Q: What surface of the target does the binder cover?

A: The target is the protein component of bacterial ribonuclease P. The binder, an 86-residue minibinder, lays two helices across a patch of strands, helices and loops, where hydrophobic side chains sit among lysines and arginines. All structures and binding effects here are computational predictions, with no experimental measurements behind them.

Q: These are the starting sequences.

Target: MPKTLKFESLKGNSEFKKILSAKKVSSDLFTIYYANKETAPEINKIHISFVSAKKLGNAVKRNKIRRRLKMAARKAITEIDSFNNKYKYAVFAKSKIYDVDFNKIVQELGYKFGSLK

Binder: HEEEEEEEYEEAYEALLDILLEIAKLIIMIMKAKSISSKEKKKKLKKLEKRLDNVGDSLEFLDEDDAKKLEKIIKELKKAIKKIRQ

In silico complex, binder last:
Amino acid sequence: MPKTLKFESLKGNSEFKKILSAKKVSSDLFTIYYANKETAPEINKIHISFVSAKKLGNAVKRNKIRRRLKMAARKAITEIDSFNNKYKYAVFAKSKIYDVDFNKIVQELGYKFGSLK
Amino acid sequence: HEEEEEEEYEEAYEALLDILLEIAKLIIMIMKAKSISSKEKKKKLKKLEKRLDNVGDSLEFLDEDDAKKLEKIIKELKKAIKKIRQ
């Protein structure tokens, strides 16, 4: 059966306080915060938010960054064998992401997600 | 449409501020505690410093004005911790 990943964003102050107090991994393009989910993971449901500051650009640029980052994450998660769905995630974009190819973003996300046991 | 992005940014900013306010409250409680040892106070304060460093690492994701506001709070809290520890 085809697999369609459902991304479900983090909601509310409590979720952001937990995730921002939790563990993180960084690259030149983004930082990923991750924390354990409170309930058992559901197949193909991924609890993840993509965040960017207004300083990253105008509305058009920020929407492009978020769209590219979300698409790259979807591809990376689909391609790796080791994605850990017991975590919830928040991905914060860095400005350098404007200047890199889509496949580089996919590669970096795949490496980072795959490194989280 | 940018409403979702702005909501998540504002939630992240408010969460960081609330973490700093919690740390401030905990510093005051440690300062006023009569029944914990100097060694235990030092251990608790070291954990709070690590939390402050974690918030500091997150400032790079904030707009400049927001980052400056939180950085000032972080510096004051670190100063308070140093005074209690001496």

Each variant is compared with the working design, the best so far. What do E2N and N54D do?

A: Predicted binding is reduced. Binder position 2 stays peripheral, but Asn54 in the second helix hydrogen-bonds to the target's Lys24 and Leu20 backbone, and Asp54 keeps neither bond. Aspartate cannot donate to a backbone carbonyl, which may contribute.

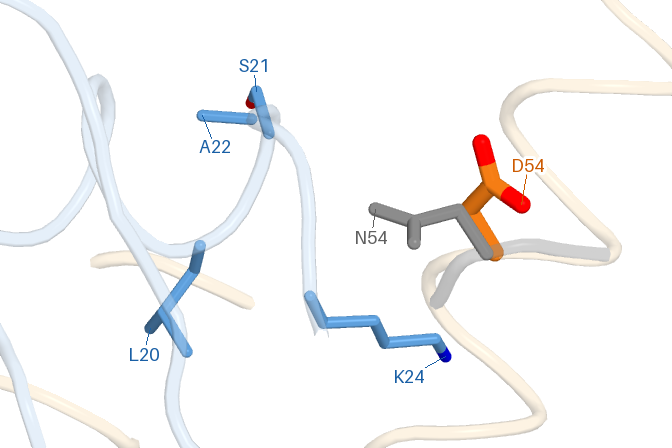
N54D near the target's Leu20 and Lys24, with the old side chain gray, the new one orange and target residues blue. Here and below, any dashes link polar atoms that lie close in one sampled model; some don't hold up in repeat predictions, and the text doesn't count them.

Q: And E2M, N54T, F61Y and D63S together?

A: This variant ranks far worse. The original residues at 54, 61 and 63 all engage the target, but the new complex cannot be modelled with confidence, so no single replacement can be blamed.

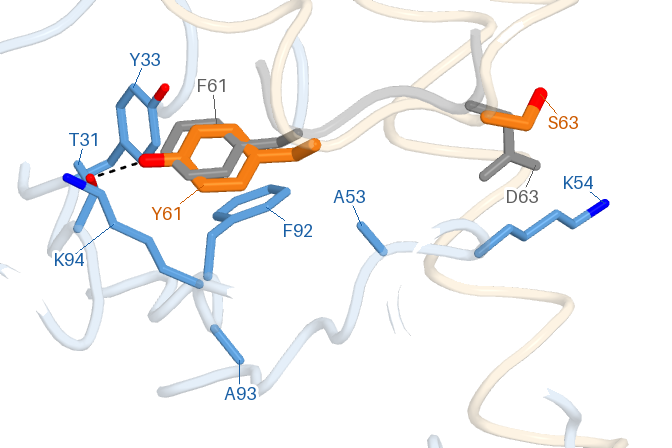
F61Y and D63S with the target's Tyr33, Lys54 and Phe92.

Q: What about E2R alone?

A: Predicted binding is essentially unchanged. Glu2 only grazes the target, and Arg2 finds no lasting partner. The binder's Asn54 also loses its bond to the target's Lys24, suggesting that bond is dispensable.

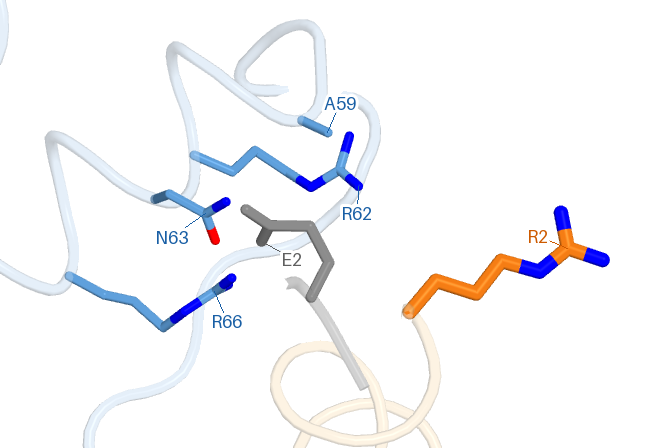
E2R near the target's Ala59, Arg62 and Asn63.

Q: E2Q with D63Y?

A: The modelled interaction gets much weaker. Gln2 rests against the target's Asn63. In the binder's loop, Tyr63 still touches the target's Lys54 but lacks aspartate's hydrogen bonds to the Lys54 and Lys55 backbone. The binder's Tyr9 and Leu62 lose contacts too, so a disturbed loop grip is a plausible cause.

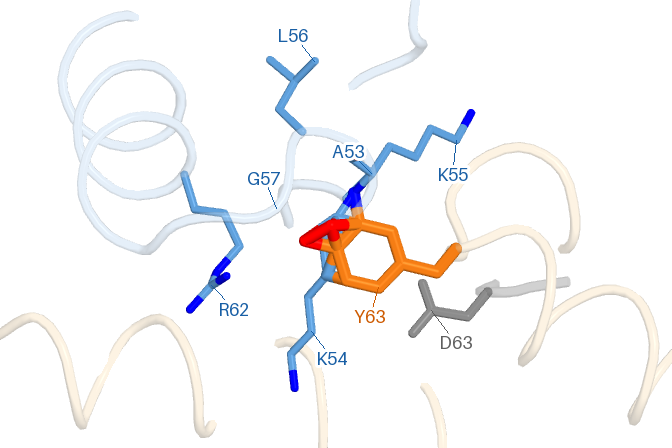
D63Y beside the target's Lys54 and Lys55.

Q: How do E22K and L62A fare?

A: They rank worse. Ala62 preserves the backbone bond to the target's Lys55, but Lys22 gives up the first helix's salt bridge to the target's Lys17. Facing one positive charge with another probably hurts.

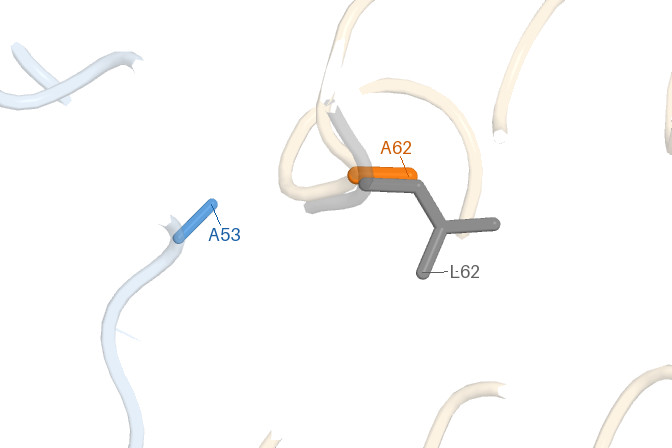
L62A near the target's Ala53.

Q: What happens with A12I?

A: Predicted binding is improved. Ala12, in the first helix, touches the target's Phe16 and Phe92; isoleucine keeps both and reaches Val51. Fuller hydrophobic packing apparently outweighs a few contacts lost elsewhere, including binder Glu8's bond to target Ser49. A12I enters the working design.

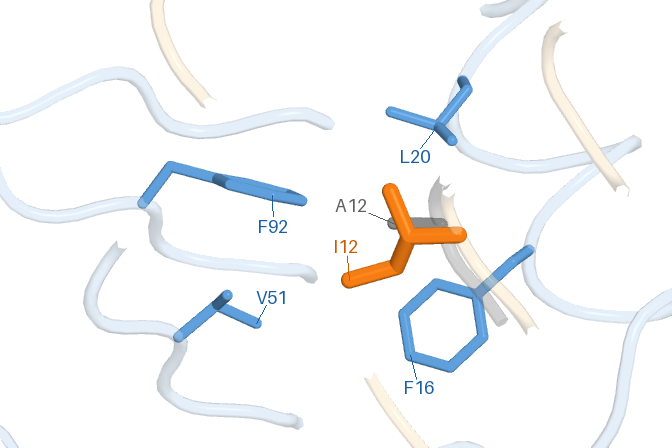
A12I among the target's Phe16, Val51 and Phe92.

Q: Now E5Q, E60W, F61W and L62H?

A: Predicted binding is much weaker. Gln5 hydrogen-bonds to the target's Asn63 but forfeits salt bridges to Arg62 and Arg66. Trp60 adds packing, while Trp61 leaves the target's Thr31 and Tyr33; His62 remains marginal. The new contacts seem not to repay the losses.

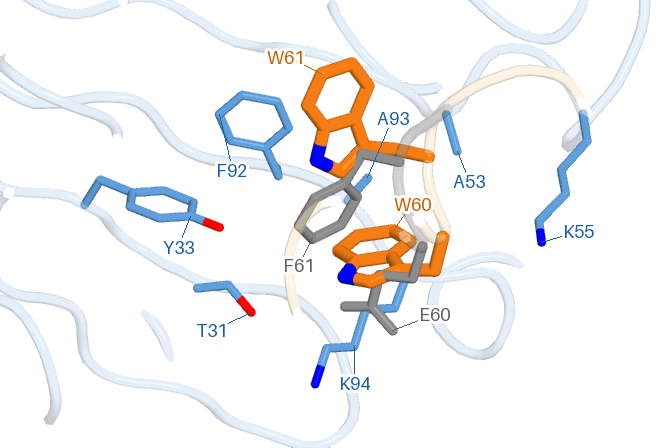
F61W and E60W with the target's Tyr33, Ala53 and Phe92.

Q: And D57F?

A: It ranks worse. In the second helix, Phe57 lies against the target's Lys24 and Thr31, but the aspartate's salt bridge to Lys24 is gone. Charge pairing appears more useful here than added bulk.

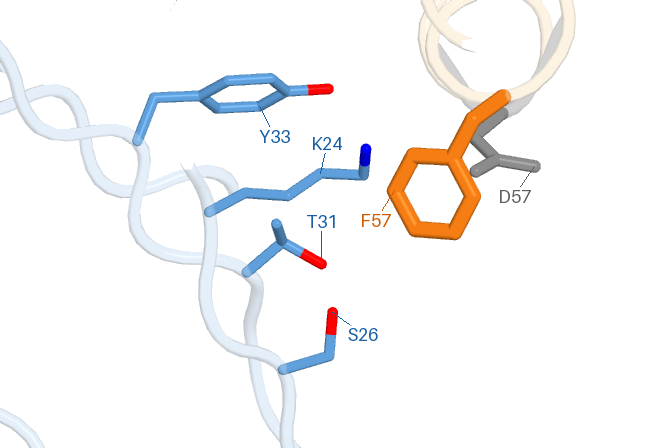
D57F beside the target's Lys24 and Thr31.

Q: What does A15S do?

A: The modelled interaction gets weaker. Serine keeps alanine's packing against the target's Phe16 and Lys17 and adds hydrogen bonds to Asn13 and Lys17. The contacts do not explain the decline, though burying a hydroxyl or weakening the first helix might.

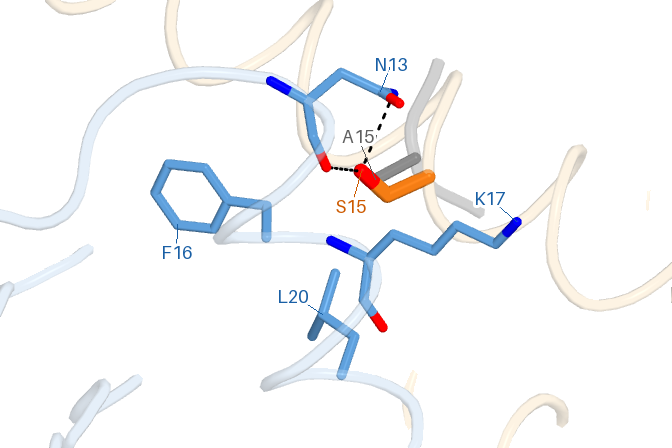
A15S with the target's Asn13, Phe16 and Lys17.

Q: E2S with F61M?

A: Predicted binding is greatly reduced. Ser2 drops a contact with the target's Ala59. Phe61 spans the target's Thr31, Tyr33 and Phe92, whereas methionine reaches only Phe92. Since position 2 tolerated arginine earlier, the missing ring is the likelier cause.

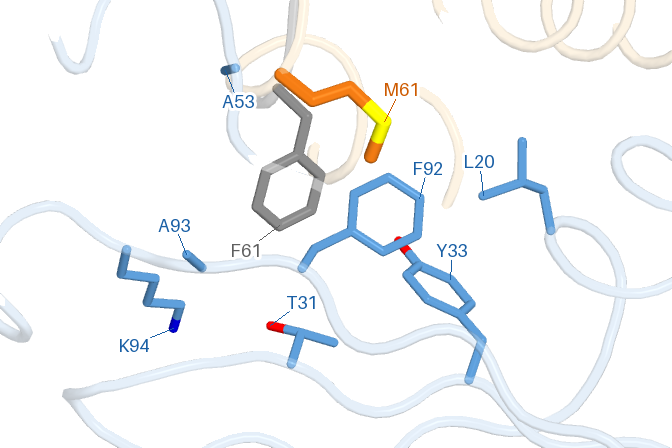
F61M with the target's Thr31, Tyr33 and Phe92.

Q: What about E6D?

A: The variant ranks worse. Both acids form a salt bridge from the first helix to the target's Lys54, so the contacts offer no explanation. Aspartate's shorter reach or poorer fit in helices could matter.

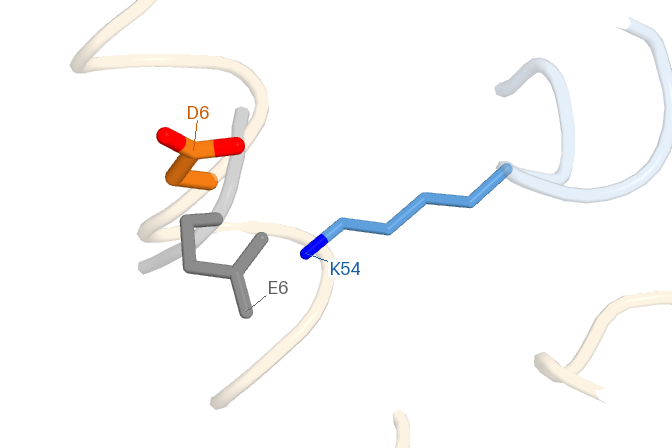
E6D beside the target's Lys54.

Q: E11K, L16N, N54Q and D63E?

A: Predicted binding is weaker. Lys11 loses glutamate's bond to the target's Gly12 backbone, and Asn16 largely gives up leucine's packing on the target's Leu20. Gln54 swaps target Lys24 for the Ala22 backbone, while Glu63 still touches target Lys54. The binder's Glu5 also loses its bridge to Arg66, so the cost may be shared.

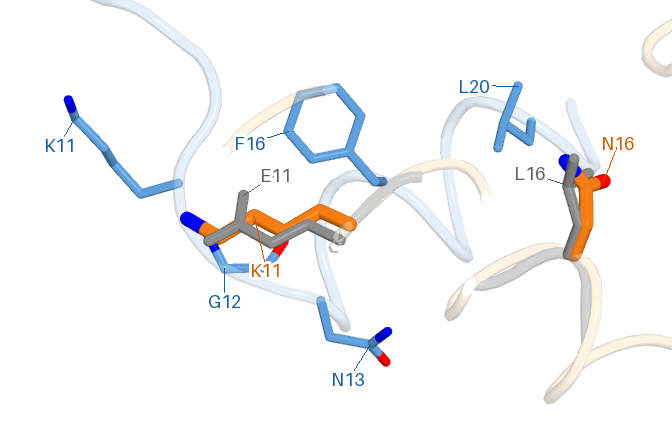
E11K and L16N near the target's Gly12, Phe16 and Leu20.

Q: And E14D?

A: It ranks about the same. Either acid merely brushes the target's Asn13, so this first-helix position has little to lose.

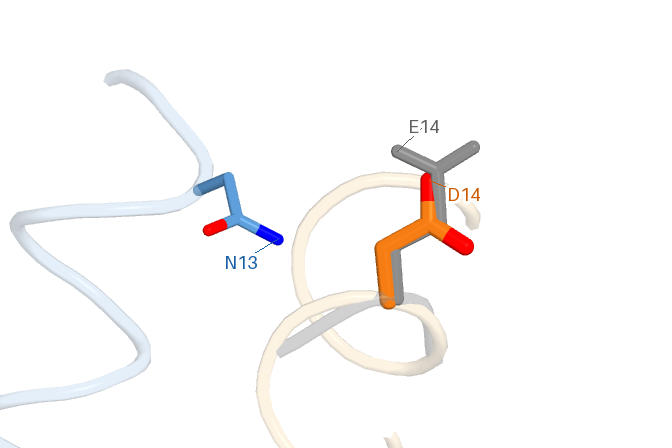
E14D near the target's Asn13.

Q: How about E14L with F61Y?

A: The modelled interaction gets stronger. Leu14 settles against the target's Asn13, which glutamate hardly reached. Tyr61 lets go of target Thr31 but keeps a ring against Tyr33 and Phe92 and adds a hydrogen bond to Tyr33. Either could help, although F61Y also appeared in an earlier, much poorer combination. Both are carried forward.

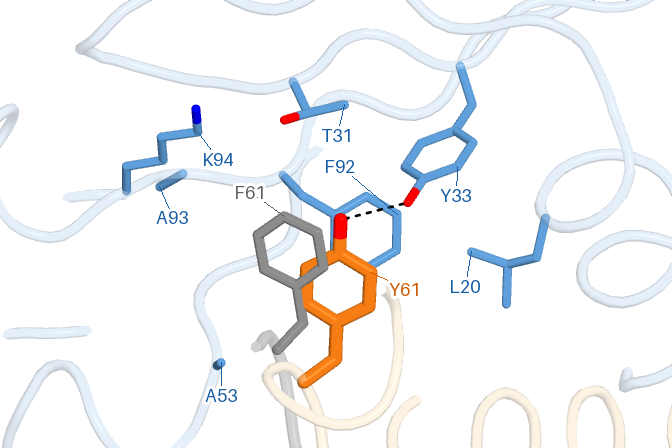
F61Y with the target's Tyr33 and Phe92.

Q: Y9D and E11H?

A: They rank far worse. Asp9 gains contacts with the target's Ala53 and Lys54 backbone, but His11 loses the bond to target Gly12 and the packing against Asn13 and Phe16. The binder's Ile12 also leaves Val51, suggesting a less snug first helix.

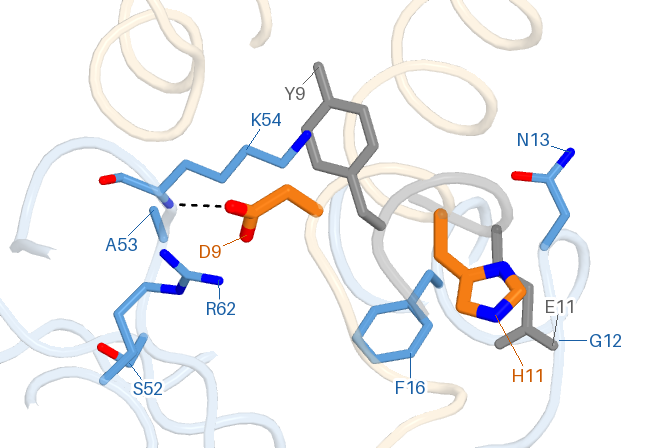
E11H and Y9D with the target's Gly12, Phe16 and Lys54.

Q: What of E8R, E11L, E60D and Y61E?

A: Predicted binding is sharply reduced, and the binder shifts position. Arg8 leaves the target's Phe16, and Leu11 loses the Gly12 bond. Asp60 gains a backbone bond to target Lys55, and Glu61 bonds to Thr31 and Tyr33, but it puts a charge against Phe92. That mismatch may contribute, as may replacing acids at 8 and 11 on a basic target.

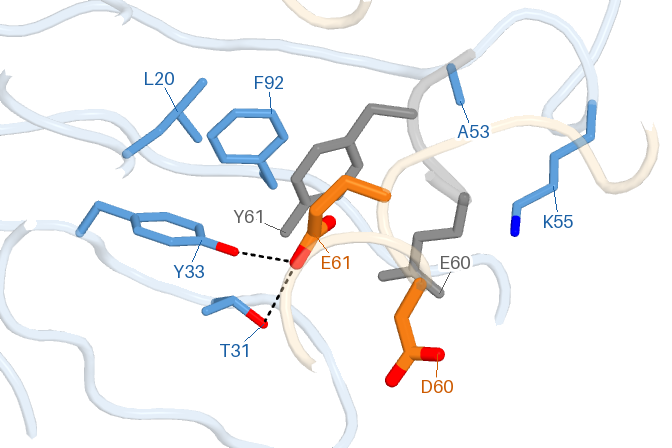
Y61E and E60D with the target's Tyr33, Lys55 and Phe92.

Q: And E3S, E8Q, D18G and E22D?

A: Predicted binding is stronger. Position 3 stays out of contact, Gln8 still rests on the target's Phe16, and Asp22 keeps the bridge to Lys17. Gly18 loses aspartate's bond to target Asn13 and most of its contact with Lys17. The binder's Asp63 gains a salt bridge to target Lys54, but the contacts single out no replacement as responsible. All four join the working design.

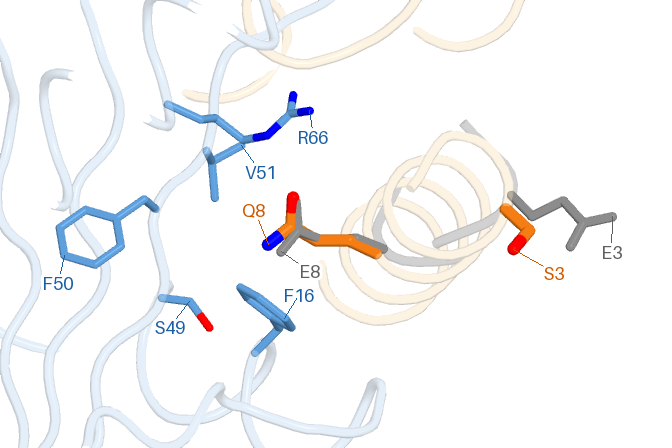
E8Q and E3S with the target's Phe16, Ser49 and Arg66.

Q: Which design is best overall?

A: That last variant, which carries E3S, E8Q, A12I, E14L, D18G, E22D and F61Y. It ranks far better than the start, and its interface is predicted with confidence.

Final binder: HESEEEEQYEEIYLALLGILLDIAKLIIMIMKAKSISSKEKKKKLKKLEKRLDNVGDSLEYLDEDDAKKLEKIIKELKKAIKKIRQ

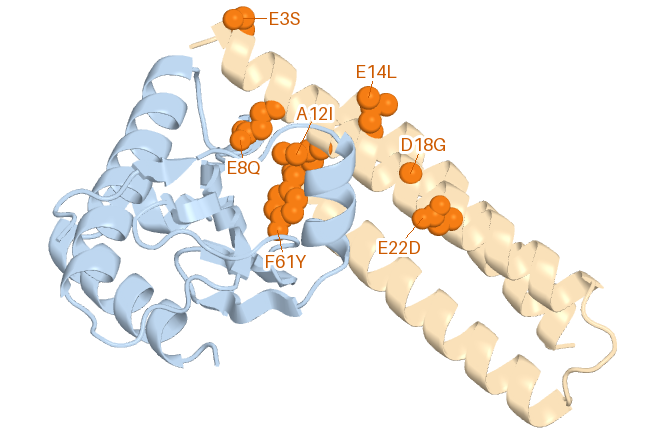
The final complex, with the target pale blue, the binder pale orange and side chains that differ from the start as orange spheres.

Q: What does this target want from a binder?

A: The predictions favor a hydrophobic center bordered by acids. At the center, binder Ile12 fills the space among the target's Phe16, Val51 and Phe92, the only gain traced to a single replacement. Binder Ala15 lies against Phe16, and binder Leu16 and Ile19 cover target Leu20. Position 61 appears to suit phenylalanine or tyrosine against the target's Tyr33 and Phe92, and the favored design has Leu14 against target Asn13.

Around that center, binder Glu5 pairs with target Arg62 and Arg66, binder Glu6 and Asp63 with target Lys54, binder Asp22 with target Lys17, and binder Glu60 with target Lys55. Binder Glu11 holds the target's Gly12 backbone, and every variant replacing it ranks worse, though always alongside other changes.

The predictions argue against serine at binder position 15, aspartate at 6 and phenylalanine at 57, and less directly against removing the ring at 61 or turning interface acids into bases. Extra contacts alone are no guarantee of stronger predicted binding.